The nanobody covered a patch of the host attachment protein from Oxalobacteraceae where a short helical stretch runs through a loop into a β-strand, with the end of the chain lying nearby. This surface mixes nonpolar side chains with acidic and basic ones and exposes backbone groups that can form hydrogen bonds.

Target sequence: MTTTWIVSADAGRARIFAESDPKQPYIEVEDMVSANARLRDADINTDRIGATAAGQSIHSTGGATPNKQYQPAQTPEQHDAEFFARDICNFLLKAWQEQRFQKLELVAEPKFLGVLRGQLDNQLKPLVDLELNKDYSHCNAHQLREQLQAQKTKF

Starting nanobody sequence: QVQLVETGGGLVQPGGSLRLSCTASGYNIGYRRMNWVRQAPGKGLEWLSGILGLEGSPYYVDSVKGRFTISRDNAKNTLYLQMNSLQPDDTAVYFCARGVPPGYPSDDTYWGQGTQVTVSS

In the starting model, the binder's CDR1 loop reached from the target's terminal Phe155 to the segment spanning Lys125 to Leu132. CDR2 met target Arg117, Val128, Glu131 and Asn133, while CDR3 lay over the region around target Lys103, Pro126 and Leu127. All structures were computed, and every effect on binding was judged from the predicted interface rather than measured.

## Trial 1: N28F and E55D

Binder Asn28 in CDR1 rested against target Phe155, and binder Glu55 in CDR2 formed a salt bridge with target Arg117. The binder bearing N28F and E55D was predicted to stick to the target better than the starting design, and it became the current lead.

Both new residues kept the same partners, although binder Tyr31 lost touch with target Phe155 and binder Arg33 lost its hydrogen bond to the target's Pro126 backbone. An aromatic ring may suit Phe155 better than an amide does, but the shorter acid could equally have contributed.

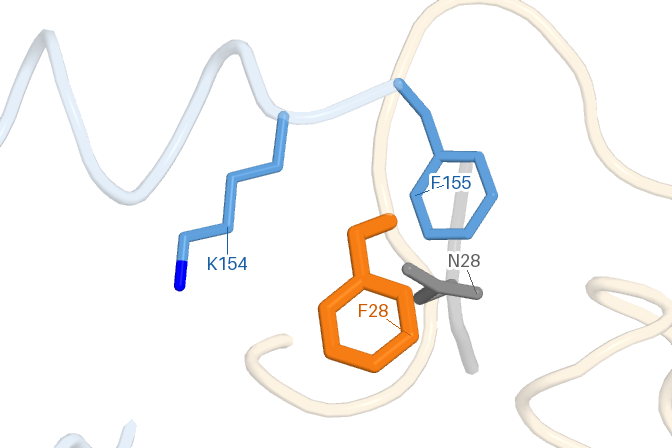
N28F beside target Lys154 and Phe155, with the old side chain in gray, the new one in orange and target residues in blue. These views use one predicted model apiece and draw its polar contacts as dashes; a bond that most other predictions lack is treated as absent in the text.

## Trial 2: Y31L, V100P and Y104I

Binder Tyr31 touched target Leu132 and shared a backbone hydrogen bond with Glu131. In CDR3, Val100 lay against target Lys103 and Leu127, and binder Tyr104 against target Pro126 and Leu127. In short, the prediction for Y31L, V100P and Y104I was much weaker binding.

The variant could not be placed reliably and was dropped. With contacts in two loops altered together, no single substitution could be blamed.

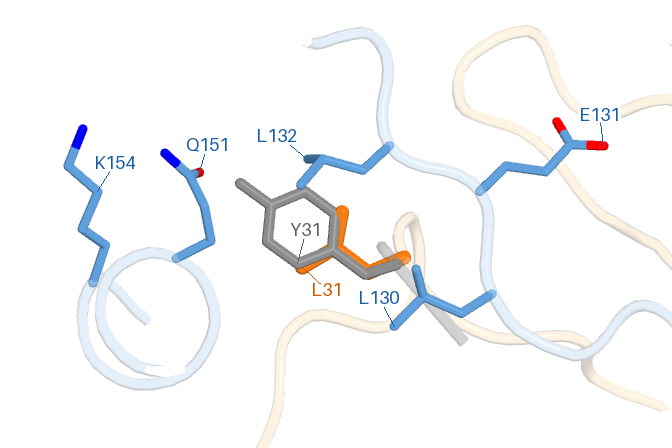
Y31L with target Leu130, Glu131 and Leu132.

## Trial 3: R32Y, P105G and D107P

Binder Arg32 formed salt bridges with target Glu105 and Asp129, touched Leu130 and sat near the like-charged Lys152. Binder Pro105 met target Gln102, and binder Asp107 hydrogen-bonded to target Thr2. The predicted affinity of the R32Y, P105G and D107P variant came out behind the current lead, which was kept.

Tyr32 retained only the Leu130 contact, and neither Gly105 nor Pro107 held the target steadily. Binder Val100 and Pro101 also lost target Leu127 and Pro126, respectively. Lost charge pairing and a looser CDR3 were both plausible causes.

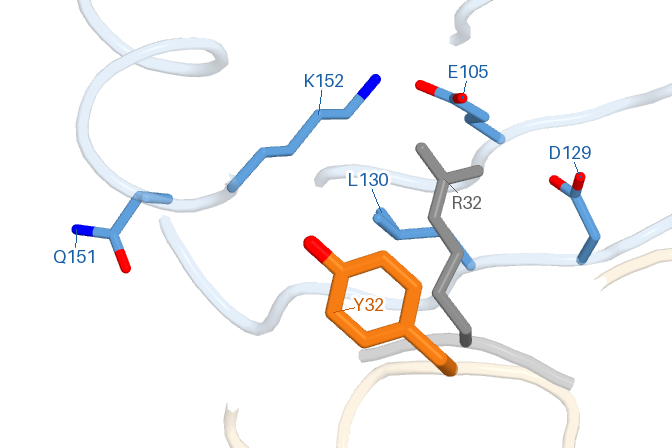
R32Y among target Glu105, Asp129, Leu130 and Lys152.

## Trial 4: F28N, D55E and P105G

F28N and D55E restored the binder's original residues opposite target Phe155 and Arg117, while P105G removed the proline touching target Gln102. The change seemed to hurt predicted binding severely and was not retained.

No dependable binding mode emerged. The variant amounted to the starting design plus P105G, suggesting that a flexible glycine here unsettled CDR3, although the reversions may also have contributed to the deficit.

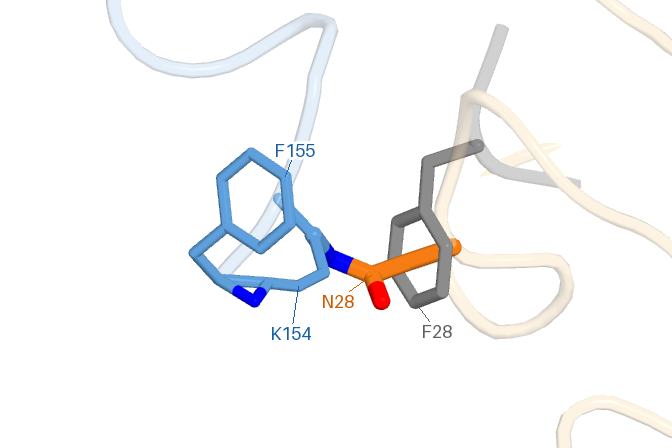
F28N next to target Lys154 and Phe155.

## Trial 5: L54F and S106R

Binder Leu54 in CDR2 leaned on target Asn133, and Ser106 in CDR3 only grazed target Thr2 and Lys103. With L54F and S106R, the binder was predicted to stick far less well than the current lead, which stayed in place.

The modelled complex was too uncertain to supply contacts. Arginine may have been repelled by target Lys103, or the rigid phenyl ring may have fitted poorly.

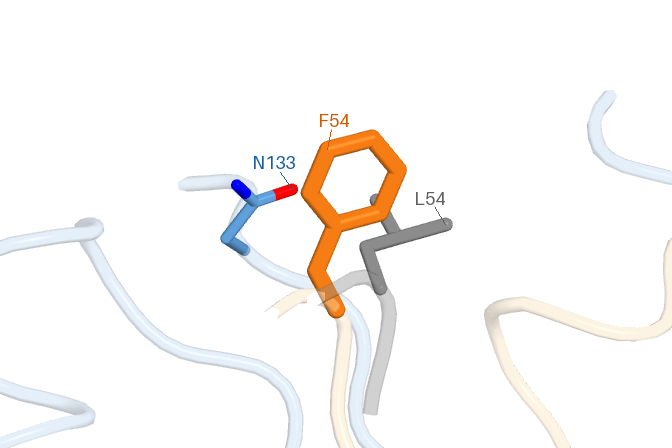
L54F beside target Asn133.

## Trial 6: F28P and V100P

Prolines replaced binder Phe28, which touched target Phe155, and binder Val100, which touched target Lys103 and Leu127. The computed verdict on F28P and V100P was much poorer binding, and the pair was set aside.

The binder found no convincing position. Proline restricts the backbone and removes an amide hydrogen, so either loop may have been reshaped unfavorably in this sequence.

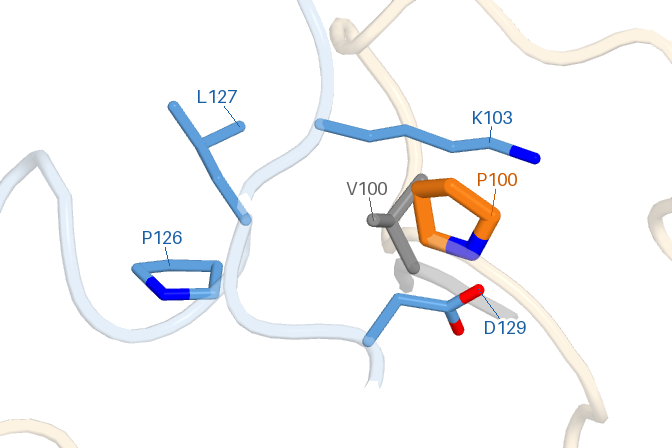
V100P with target Lys103, Pro126, Leu127 and Asp129.

## Trial 7: L52Y, V100W and Y104W

Binder Leu52 in CDR2 lay along target Val128, Leu130 and Glu131, while binder Val100 and Tyr104 together covered target Lys103, Pro126 and Leu127. The modelled affinity of the L52Y, V100W and Y104W variant fell far behind the current lead, and it was discarded.

No reliable placement was obtained. Each substitution enlarged a side chain already against the target, making crowding a reasonable guess.

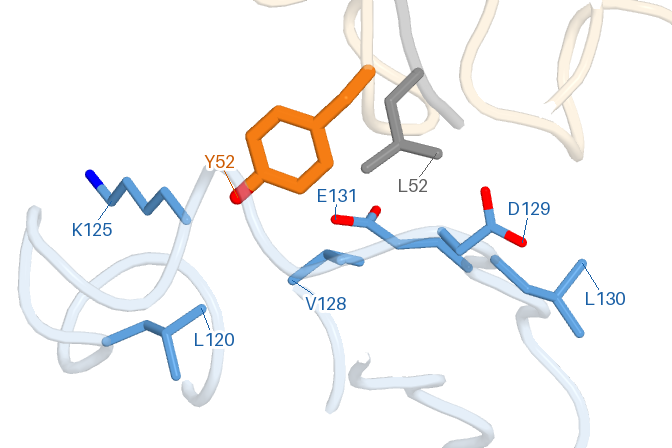
L52Y near target Val128, Asp129, Leu130 and Glu131.

## Trial 8: Y31G and L52N

Y31G removed the binder ring resting on target Leu132, and L52N put a polar amide where leucine had met target Val128, Leu130 and Glu131. The change appeared to do great harm to predicted binding, so the current lead stood.

The complex was poorly defined. Both substitutions stripped nonpolar surface from residues facing the target's strand, which probably weakened packing there.

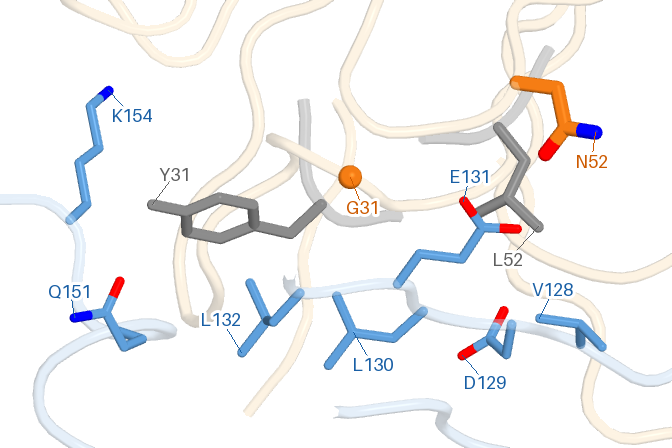
Y31G and L52N along target Val128 to Leu132.

## Trial 9: F28W and V100I

Binder Phe28 contacted target Phe155, and binder Val100 contacted target Lys103 and Leu127. The binder carrying F28W and V100I was predicted to hold the target better than the current lead and replaced it.

Trp28 stayed against Phe155, while Ile100 kept both of valine's partners and also reached target Asp129. Isoleucine's extra carbon may have filled spare room, and the broader indole may have covered Phe155 more fully, but their effects were not separated.

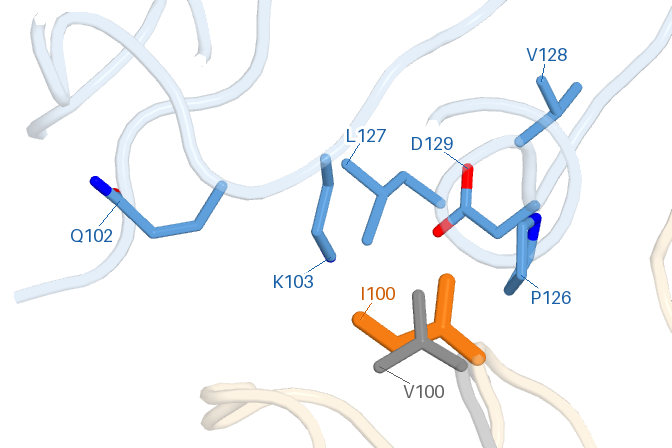
V100I among target Lys103, Pro126, Leu127 and Asp129.

## Trial 10: W28P and R32Y

Binder Trp28 lay on target Phe155. Binder Arg32 paired with target Glu105 and touched Leu130, close to the positive Lys152. For W28P and R32Y, the prediction in brief was little or no change in binding, and the current lead was retained.

Pro28 met target Lys152 and Lys154, and Tyr32 met target Leu130 and Lys152. New packing and relief of charge repulsion may have offset the lost salt bridge and Phe155 contact.

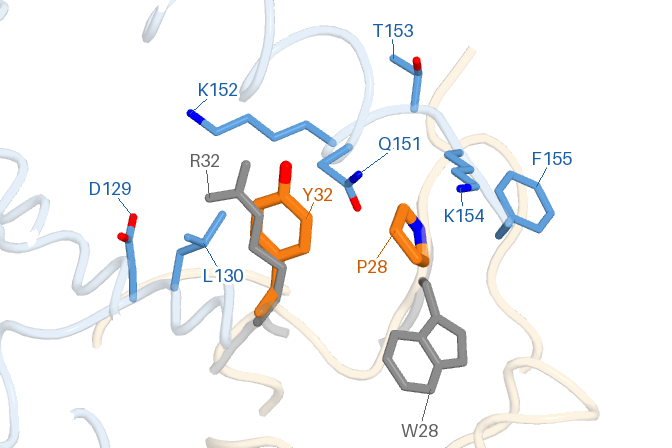
R32Y and W28P with target Leu130, Lys152, Lys154 and Phe155.

## Trial 11: W28P, R32Y and I100P

The same CDR1 substitutions, at positions facing target Phe155, Glu105 and Leu130, were joined by I100P, which replaced the binder isoleucine touching target Lys103, Leu127 and Asp129. Computed affinity came out far behind the current lead, and the variant was dropped.

Its position on the target was unresolved. Only I100P distinguished it from trial 10, so proline was costly in this background, perhaps through lost packing or an altered CDR3 backbone.

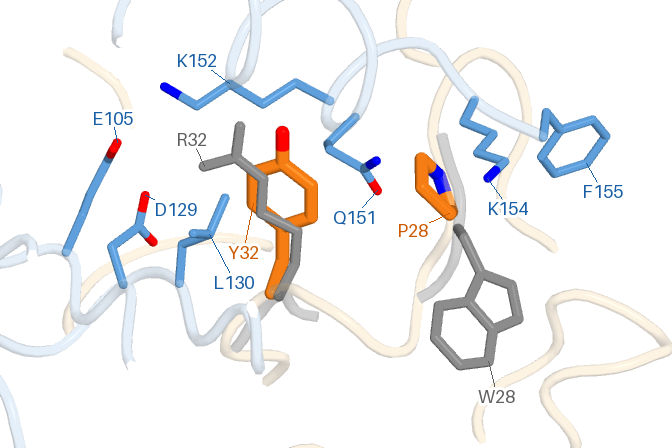
R32Y and W28P near target Glu105, Leu130, Lys152 and Phe155.

## Trial 12: W28L and R32W

W28L shrank the binder residue on target Phe155, and R32W replaced the arginine that engaged target Glu105 and Leu130. The change seemed to hurt modelled binding and was not carried forward.

Leu28 only brushed target Lys154. Trp32 lay against target Asp129, Leu130 and Lys152, while binder Ile100 lost its Asp129 contact. The new packing apparently did not repay the loss of the Phe155 contact and the salt bridge.

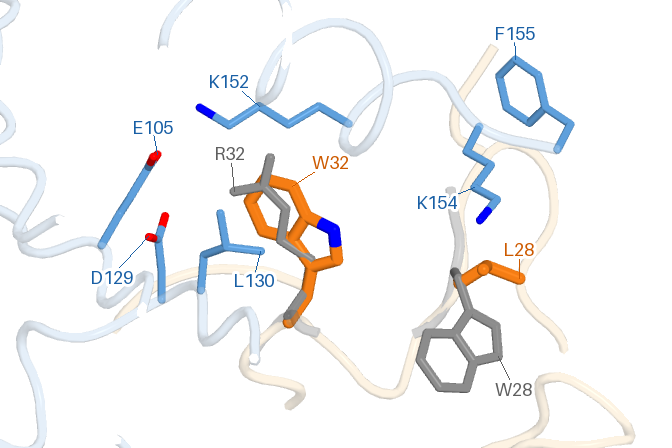
R32W and W28L with target Asp129, Leu130, Lys152, Lys154 and Phe155.

## Trial 13: R32Y and I100P

Binder Arg32 faced target Glu105 and Leu130, and binder Ile100 sat against target Lys103, Leu127 and Asp129. Put briefly, R32Y with I100P was expected to bind far worse, leaving the current lead unchanged.

No trustworthy complex resulted. The outcome echoed trial 11, indicating that keeping binder Trp28 was not enough to rescue this pair.

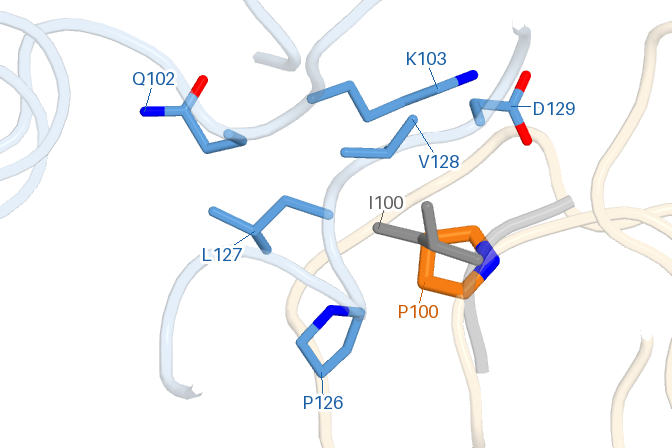
I100P beside target Lys103, Leu127 and Asp129.

## Trial 14: S57D, Y104F and D107S

Binder Ser57 in CDR2 lightly touched target Arg117, binder Tyr104 covered target Pro126 and Leu127, and binder Asp107 hydrogen-bonded to target Thr2. The predicted affinity of the S57D, Y104F and D107S variant trailed the current lead widely, and it was rejected.

There were no reliable contacts to explain this. An acid near Arg117 looked chemically reasonable, so the lost tyrosine hydroxyl or Asp107 carboxylate may have mattered, but neither was tested alone.

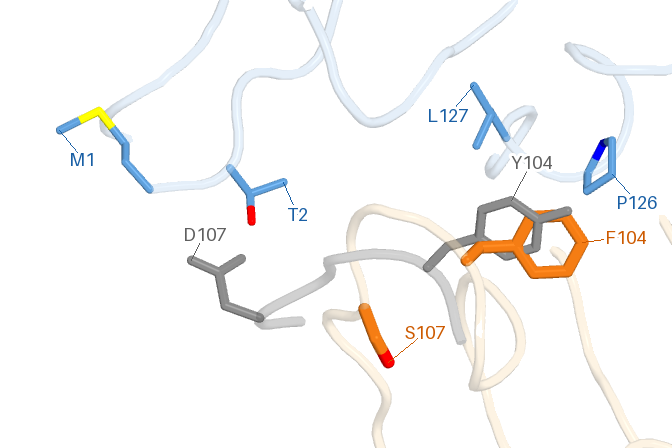
Y104F and D107S with target Met1, Thr2, Pro126 and Leu127.

## Trial 15: S57E and D108K

S57E placed an acid where binder Ser57 skimmed target Arg117. D108K reversed the charge of binder Asp108, which formed a salt bridge with target Lys103 but also lay near target Asp129. The change appeared to damage predicted binding badly and was not kept.

The binding mode was uncertain. Repulsion between the new lysine and Lys103 may have outweighed any attraction to Asp129, though S57E could have shared responsibility.

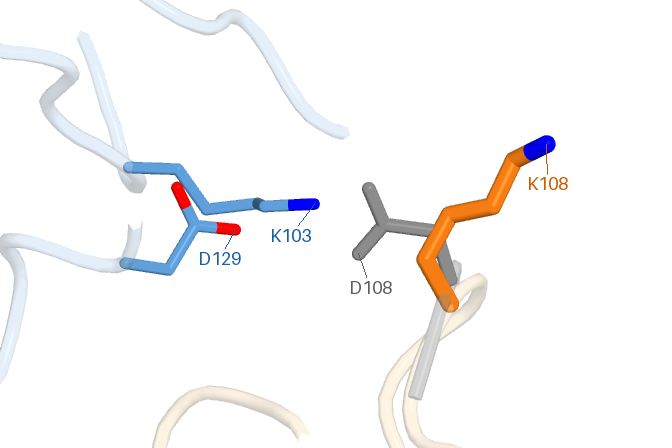
D108K with target Lys103 and Asp129.

## Trial 16: R33M, D55E and S57W

Binder Arg33 hydrogen-bonded to the target backbone at Lys125 and Val128, lay against Pro126 and Asp129, and paired its own backbone with that of Asp129. Binder Asp55 formed a salt bridge with target Arg117, which binder Ser57 grazed. The binder bearing R33M, D55E and S57W was predicted to stick far worse than the current lead and was abandoned.

It adopted no credible position. Methionine cannot reproduce arginine's side-chain hydrogen bonds, a plausible cause, although the larger CDR2 residues might also have interfered.

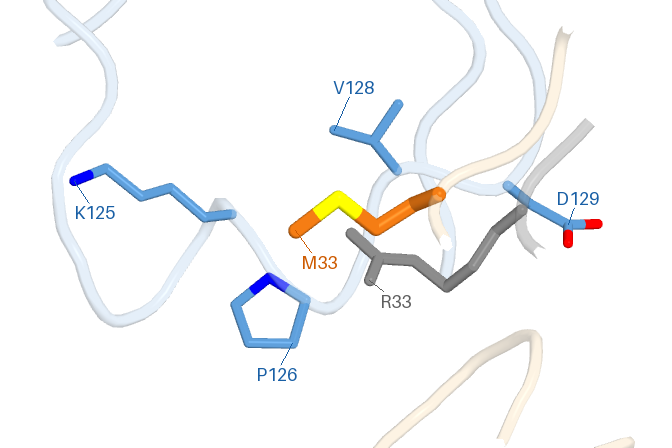
R33M against target Lys125, Pro126, Val128 and Asp129.

## Trial 17: W28P, Y31L and I100P

Binder Trp28 touched target Phe155, binder Tyr31 engaged target Leu132 and the Glu131 backbone, and binder Ile100 met target Lys103, Leu127 and Asp129. With W28P, Y31L and I100P, the binder was predicted to stick better than the current lead, and all three substitutions were carried forward.

The binder shifted on the target. Pro28 rested on Phe155, Leu31 met Lys152 and Phe155, and Pro100 only skimmed Lys103 and Pro126. Binder Arg33 gained hydrogen bonds to target Pro126 and Asp129. Binder Arg32 left target Leu130 and Lys152 and moved near Lys103, while binder Leu54 left target Asn133.

This sequence differed from the trial 6 variant only by Y31L, so leucine made the difference alongside these two prolines, perhaps by permitting the new fit. It had not sufficed in trial 2, where the binder carried Phe28 and Ile104.

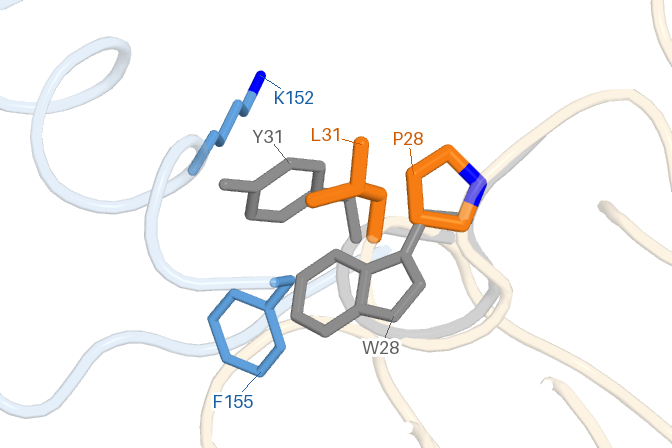
Y31L and W28P beside target Lys152 and Phe155, with the old binder laid onto the new pose.

## Trial 18: I29F and R32Y

Binder Ile29 made no persistent target contact, whereas binder Arg32 now formed a salt bridge with target Asp129, near the like-charged Lys103. The short prediction for I29F and R32Y was weaker binding, and the current lead stood.

Phe29 likewise found no steady partner, and Tyr32 lay against target Asp129 and Leu130. The binder shifted again, gaining some packing, but its Leu31 lost target Phe155 and its Arg33 lost hydrogen bonds to target Lys125 and Asp129. The missing salt bridge may have prompted the shift, or Phe29 may have reshaped CDR1.

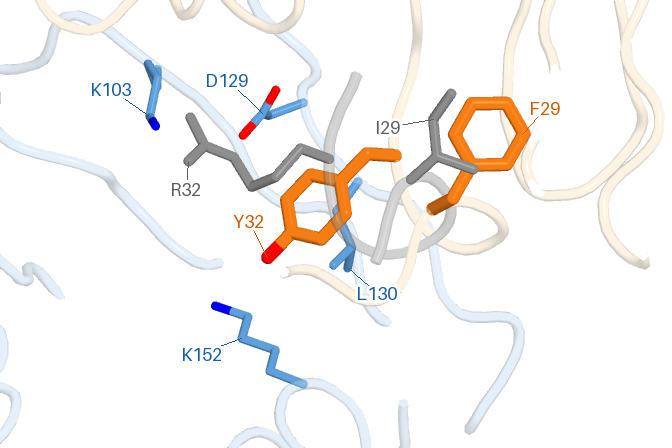
R32Y and I29F with target Lys103, Asp129, Leu130 and Lys152.

## The resulting design and the target's preferences

The best design came from trial 17 and was predicted to bind far better than the start, from which it differed by N28P, Y31L, E55D and V100P.

Final nanobody sequence: QVQLVETGGGLVQPGGSLRLSCTASGYPIGLRRMNWVRQAPGKGLEWLSGILGLDGSPYYVDSVKGRFTISRDNAKNTLYLQMNSLQPDDTAVYFCARGPPPGYPSDDTYWGQGTQVTVSS

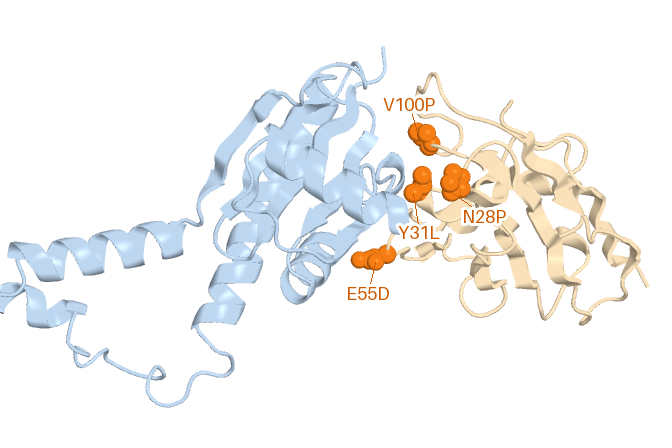
The whole final complex, with the target in pale blue, the binder in pale orange and the side chains that differ from the start as orange spheres.

The predictions favored a binder that hydrogen-bonded to the target backbone between Lys125 and Asn133. In the confidently modelled final interface, binder Arg33 held the first part of that stretch, and binder Gly53 and Asp55 continued along the strand. Nonpolar side chains surrounded these bonds: binder Leu52 covered target Val128 to Glu131, binder Pro28, Leu31 and Leu54 gathered around target Phe155, and binder Pro101 and Tyr104 lay over target Pro126.

The favored design also matched charges, pairing binder Arg32 with target Asp129 and binder Asp108 with target Lys103. Binder Ser57, Tyr59, Tyr104 and Asp107 added hydrogen bonds to target Arg117, Glu131, Gln123 and Thr2, respectively.

The predictions disfavored combinations that removed Arg33, reversed the charge of Asp108, replaced Tyr104 or Asp107, put glycine at binder position 31 or 105, or put large aromatics at 52, 54 or 100. No variant with an aromatic at 32 improved on the current lead. These warnings came from grouped substitutions, and context mattered: valine or isoleucine at position 100 suited the earlier fit, whereas proline there was favored only together with both Pro28 and Leu31.